Substitutions in a minibinder against a MaoC-like domain protein

The target is a MaoC-like domain-containing protein from Pseudomonadota.

Target sequence: MPIMLRGIEGIKAHVGFNLGKSSWLEVNQEMIDSFARETEDRQWIYVDPQKARQGPFGTTVAQGYLTLGLVAAMLQDIYVLEGVGVGMHYGIDNMRFPLPVPVNASIRLEAMLKSVTSFEDTGEIVLACTVECDATQTPVMHGDIIYRFWPEHANDKRPASEASGVR

Starting binder sequence: SDSEESAQELRAAIAKAEEMLAEVERRGGSDEDDDEIEQIEVLIELLQQFKDRGQSLDAAMEWFAEPPMFSDQRALLQRVVEELSQ

Folding the sequences together gives this model.
């Protein structure tokens, strides 16, 4: 079950702690093909099973950025923010992809809350993230992910992004 | 015997890479050492996968020549092979 983090104070109370692990998430060829199509990165190692059969995994592998993109889904198993409205990706730091995810393998995220800061109506957390794979011994991703979030109703009260979105 | 010879070549390469790993681990303590340790660990894991699939060291070397994402491991493997031939 995910950890309940109630507002900024709930988040601050967990700084320095491991927040836990997600459920396992299977990465299939359809996901890989879709991501390759949308990003126009169709290198053979991702989309050509016959040529990929000659490699160490005997199969195609996922792009590292697909693995990174799946973090948001896996975080839902790890923690729930209560009393905040909208979270958004802000940055990444020291990110590595040591091994790719072989097709039909499963991945799992482990996250540690490294720090939190708050600025007026916003908060910013840094998560030290590691993604493991059931087909590898080495992690398939590790690094820091930075999220910004707003207190509940902060975005409703200040439509500044609409005003600045003179778009 | 070709399969046995191929497996023996990969075992020798893995053993050499493990020697390299132990040397860097003894040194340890810097971010650059941690990166090098991981690069060698990745090489060892990939070579083990080739061995478990019954492929040859030559097949592994040929494969490492193509995808650019493993350029560090390619360089490490080249060094391993050079040291084995000395």

All structures and outcomes here are computed rather than measured, with each change judged by how a model rates the predicted interface.

Trial 1 makes V42->M and F50->M in the binder, and the model finds the variant much less likely to bind. In the parent sequence, both residues lie on helix 2, where V42 rests against target P98 and L99, and F50 covers target G55 and P56. Methionine is also nonpolar, but its flexible chain may fit these loops less well than a compact branch or a flat ring. The variant has no reliable placement, so its contacts cannot be read.

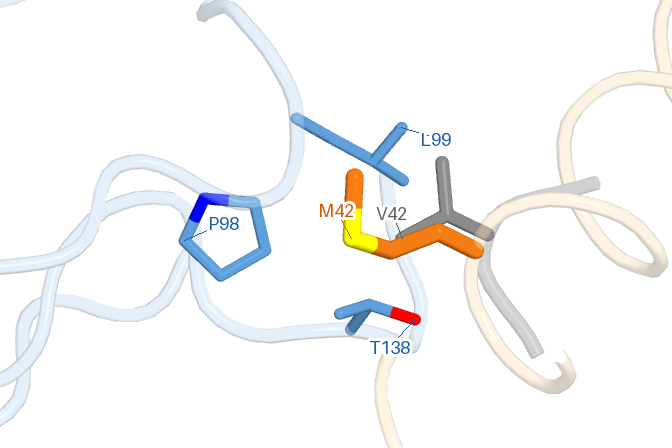
V42->M beside target P98, L99 and T138, with the old side chain gray, the new one orange and target residues blue. Here and below, any dashes link polar atoms that lie close in one sampled model; the description keeps to bonds found in a majority of the models.

Trial 2 combines V42->I, Q55->Y and F70->I. Binding is predicted to be far less likely. Isoleucine adds only one carbon at position 42, but the other substitutions alter a loop residue that hydrogen bonds to the backbone of target Q54 and remove a ring from target L99 and P100. With no dependable complex, the blame cannot be divided.

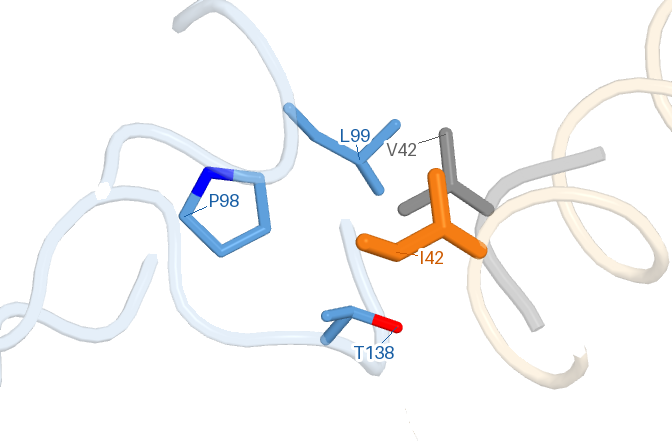
V42->I near target P98, L99 and T138.

In trial 3, V42->F and E66->F give a binder much less likely to bind, by the model. A phenyl ring may crowd the spot that valine fills at target P98 and L99. On helix 3, phenylalanine cannot keep the salt bridge from E66 to target K51. The model settles on no clear arrangement.

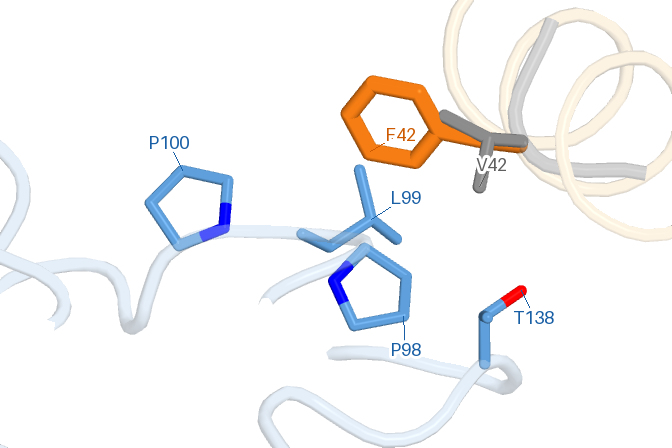
V42->F overlaid on the parent's pose, with target P98, L99, P100 and T138.

Trial 4 introduces L46->Q and Q55->W, and the predicted chance of binding falls sharply. Binder L46 sits on helix 2 against target P56, F57 and L99, a nonpolar cluster that offers an amide few partners. Tryptophan meanwhile puts a bulky ring where Q55 meets the target backbone. Either could explain why the variant cannot be placed with confidence.

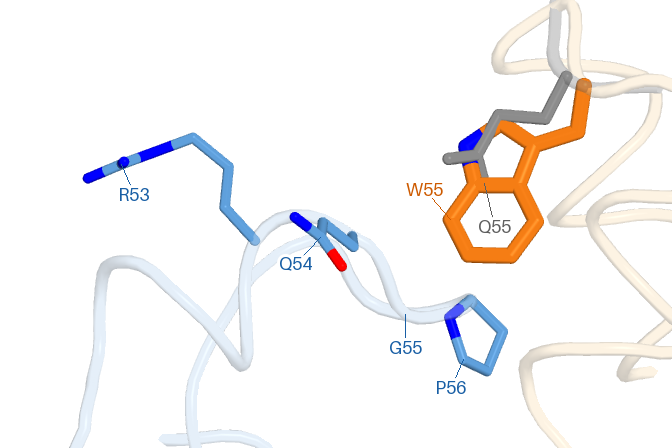
Q55->W overlaid on the parent's pose, with target R53, Q54, G55 and P56.

Trial 5 makes Q49->G and A59->S. This variant is more likely to bind, by the model. Binder Q49, on helix 2, lies against target P56 and F57, whereas glycine only grazes P56. Position 59, on helix 3, has no lasting target contact before or after. Removing a polar side chain from a nonpolar surface may help, but the contacts do not establish a cause. Both substitutions enter the parent sequence.

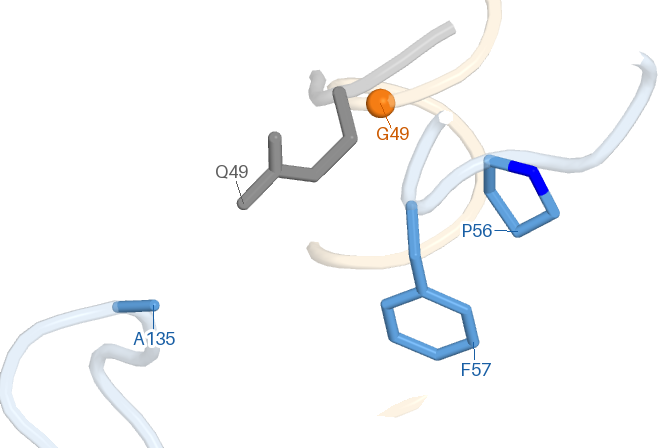
Q49->G near target P56, F57 and A135.

With E45->R and E66->N in trial 6, the model rates binding as far less likely. Binder E45, on helix 2, lies against target L99, T136 and Q137, and hydrogen bonds to T138 and to the backbone of Q137 and T138. Its carboxylate is an acceptor, a role that arginine cannot fill. Asparagine at 66 also gives up the charge that pairs with target K51. No trustworthy pose emerges.

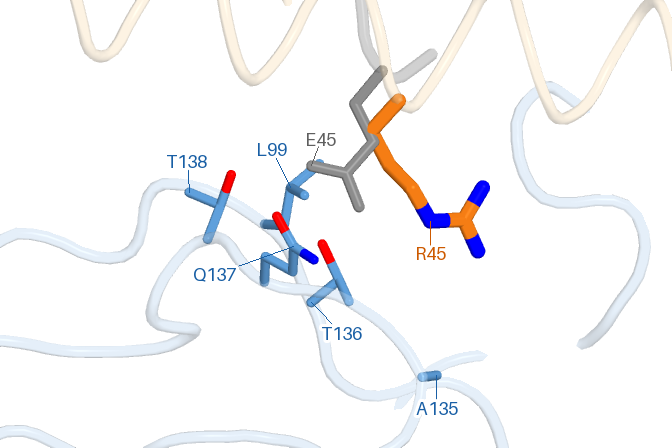
E45->R beside target L99 and the loop from A135 to T138.

Trial 7 brings together E45->H, Q55->L and W63->L, leaving the design much less likely to bind in the model. Histidine still touches target L99 and T136 but makes none of glutamate's hydrogen bonds, and L55 has no stable contact. On helix 3, W63 spans target W44, G55 and P56, while the smaller leucine reaches only G55. Binder L46, F50 and R53 also lose packing on the target's G55 and P56 turn. Although binder R53 gains a backbone hydrogen bond, the interface appears to loosen in several places.

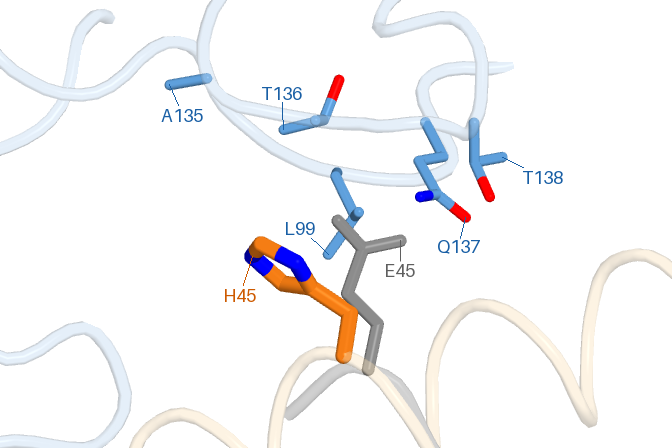
E45->H beside target L99 and the loop from A135 to T138.

Trial 8 tests E38->S, R53->L and W63->F. The modelled likelihood of binding drops steeply. Binder E38, on helix 2, lies against target P98 and H142 and hydrogen bonds to the histidine, which serine may be too short to reach. Further along that helix, R53 hydrogen bonds to the backbone of target P56 and F57, which a leucine side chain cannot do. Phenylalanine offers less surface than tryptophan. The pose is too uncertain to separate these effects.

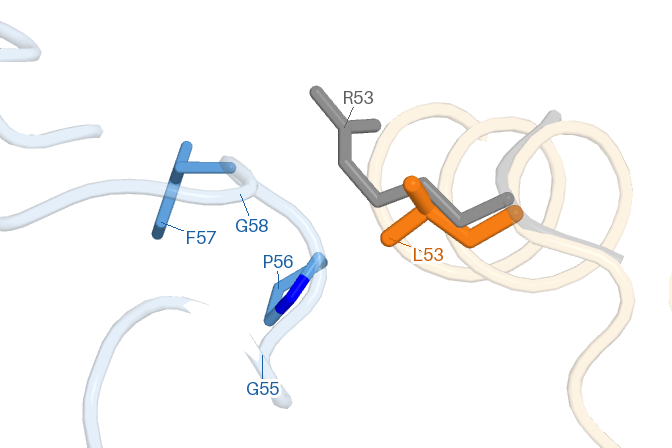
R53->L overlaid on the parent's pose, with target G55, P56, F57 and G58.

Trial 9 pairs E45->G with R53->E, and by the model the binder is far less likely to bind. Glycine removes the side chain that holds the target's Q137 and T138. Glutamate at 53 replaces a hydrogen bond donor with an acceptor, probably a poor match for the backbone carbonyls around target P56. The model finds no convincing complex.

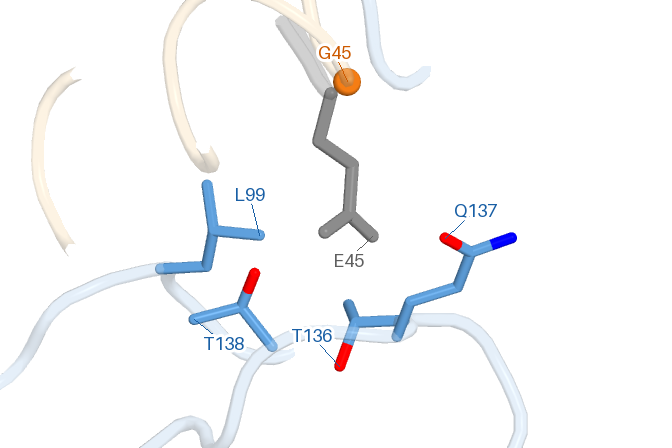
E45->G overlaid on the parent's pose, with target L99, T136, Q137 and T138.

In trial 10 the substitutions are E45->L, G49->R and R53->K. Predicted binding again becomes much less likely. Leucine merely brushes target L99 and T138. Binder R49 lies on target P56 and hydrogen bonds to the backbone of A135, while K53 shifts its backbone bonds to target R53 and G55. Binder P67 gains contact with target W44 and I45, and F50 loses target G55. The new contacts evidently do not offset the losses, which include every hydrogen bond of E45.

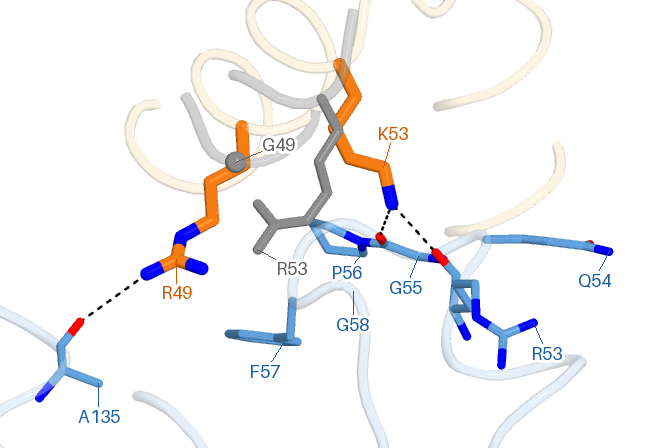
R53->K and G49->R near target R53 to G58 and A135.

Trial 11 makes V42->A, G49->I and W63->M, which the model judges far less likely to bind. Alanine offers less surface to target P98 and L99, isoleucine adds bulk next to target P56, and methionine replaces the broad ring beside target W44. All three are nonpolar, suggesting that shape matters as well, though there is no reliable pose to confirm it.

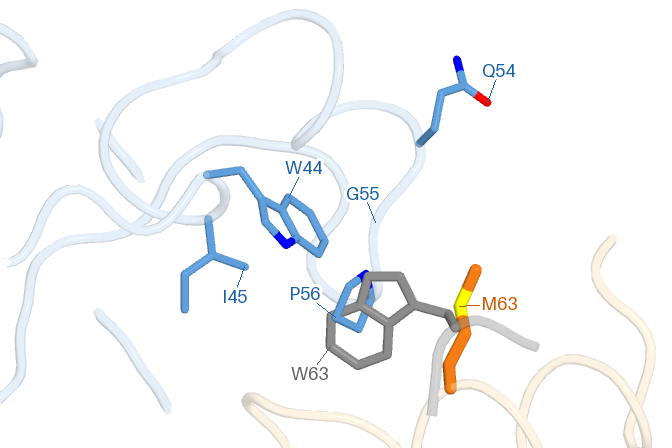
W63->M near target W44, I45, Q54, G55 and P56.

Trial 12 combines E38->I and V42->Q. The result is much less likely to bind, by the model. The pair reverses the polarity of neighboring helical turns: isoleucine cannot hydrogen bond to target H142, and glutamine brings an amide to the nonpolar P98 and L99. This mismatch may be why the variant has no well-defined placement.

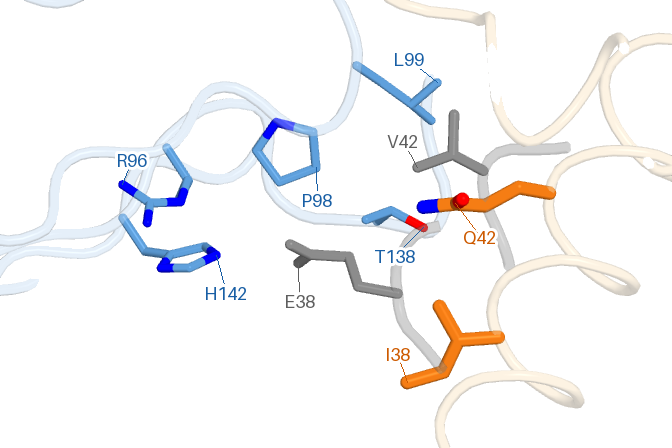
V42->Q and E38->I near target R96, P98, L99, T138 and H142.

Trial 13 introduces Q39->D, Q55->L and P67->M, and the model finds binding more likely. Binder Q39, on helix 2, has no persistent contact, but aspartate forms a salt bridge with target R96. Binder E38 now does too, joining D35 around that arginine. L55 trades a backbone hydrogen bond for packing on target G55, and M67 reaches from its loop onto target W44 and I45, where proline made no steady contact. Binder W63 gains target F57, while M69 loses target I45 and F70 loses target P100.

Charge pairing and nonpolar coverage may both contribute, but no substitution is isolated. Q55->L also appeared in trial 7, so it does not ensure a gain. All three are carried into the parent sequence.

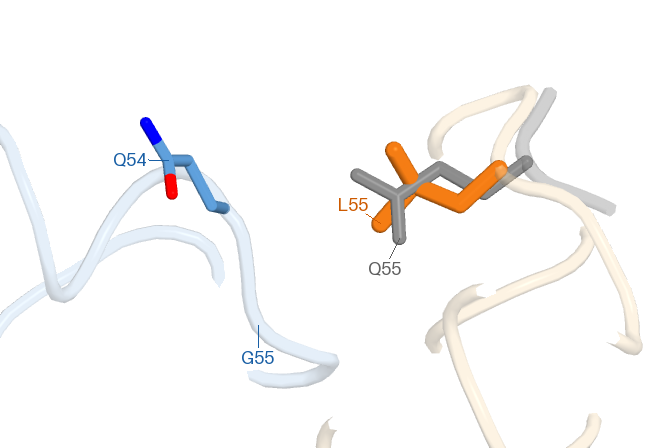
Q55->L beside target Q54 and G55.

Trial 14 makes R26->A and E41->K. The variant is about as likely to bind as its parent, by the model. Position 26, on helix 1, makes no regular target contact, and position 41, on helix 2, only skims target T138 with either charge. Such peripheral positions seem tolerant. Neither substitution is kept.

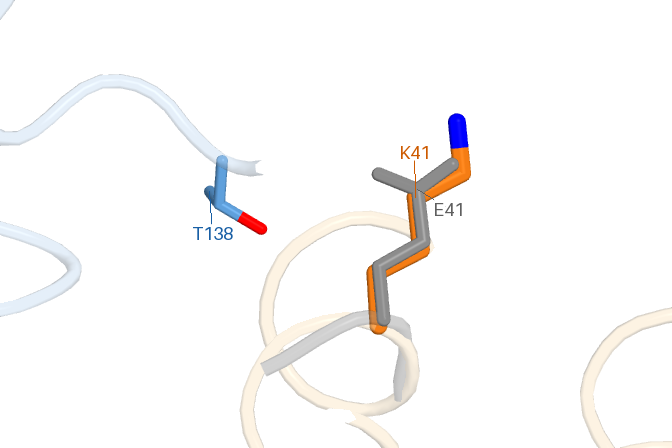
E41->K near target T138.

With E45->K and L55->V in trial 15, binding is predicted to be less likely. Lysine keeps contact with target L99 but loses the hydrogen bonds to Q137 and T138. The shorter valine leaves target G55 and barely reaches Q54, and binder F70 comes away from target L99. The loss fits the other replacements of E45, although valine may share responsibility.

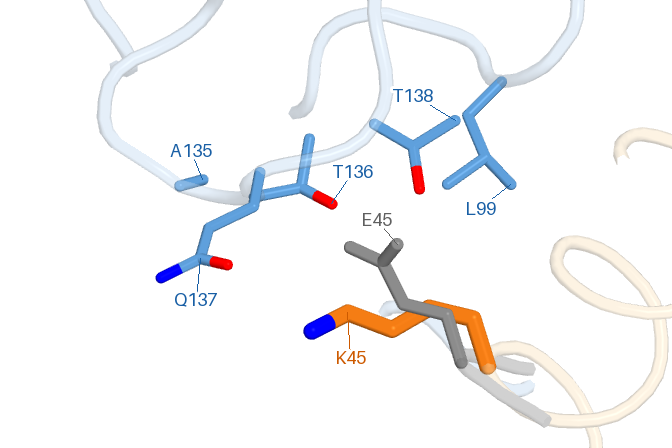
E45->K beside target L99 and the loop from A135 to T138.

Trial 16 tests R53->N and V80->A, and the modelled likelihood of binding is essentially unchanged. In this parent, binder R53 packs against target P56 and G58. Asparagine instead hydrogen bonds to the backbone of target G55 and P56, and binder L55 adds contact with target Q54. Position 80, on helix 4, has no consistent contact. Arginine thus appears replaceable here, and the earlier losses involving it may owe much to the accompanying substitutions. The parent sequence stands.

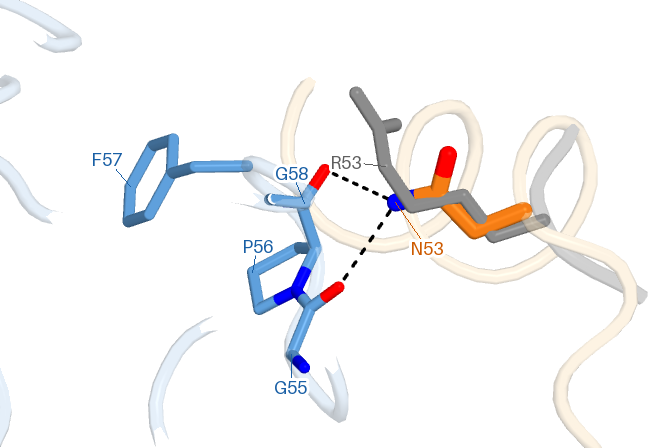
R53->N near target G55, P56, F57 and G58.

The best design overall comes from trial 13 and carries Q39->D, Q49->G, Q55->L, A59->S and P67->M. The model places it confidently and rates it more likely to bind than the starting design.

Final binder sequence: SDSEESAQELRAAIAKAEEMLAEVERRGGSDEDDDEIEDIEVLIELLQGFKDRGLSLDSAMEWFAEMPMFSDQRALLQRVVEELSQ

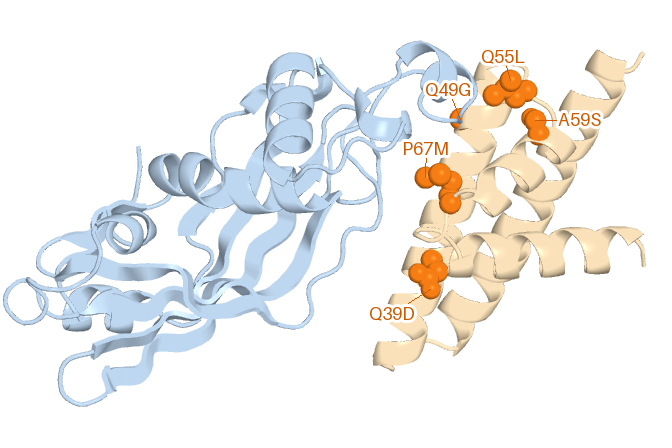
The final complex, with the target pale blue, the binder pale orange and side chains that differ from the start as orange spheres.

The predictions favor a binder whose helix 2 combines acidic and nonpolar side chains. Acids at 35, 38 and 39 pair with target R96, with E38 also bonding to target H142. Glutamate at 45 holds target Q137 and T138. A compact valine at 42 meets target P98 and L99, while L46, F50 and the broad ring of W63 cover the target loop around P56. Around this core, L55 rests on target G55, M67 on W44 and I45, and F70 on L99, and E66 pairs with target K51. Position 49 does well with glycine, and position 53 accepts arginine or asparagine.

The predictions argue against replacing E45, resizing V42, shrinking W63 or putting polar groups at 42 and 46. Because every trial changes several residues, these preferences are inferred from recurring patterns and contacts, and they are best supported at positions 42, 45 and 63.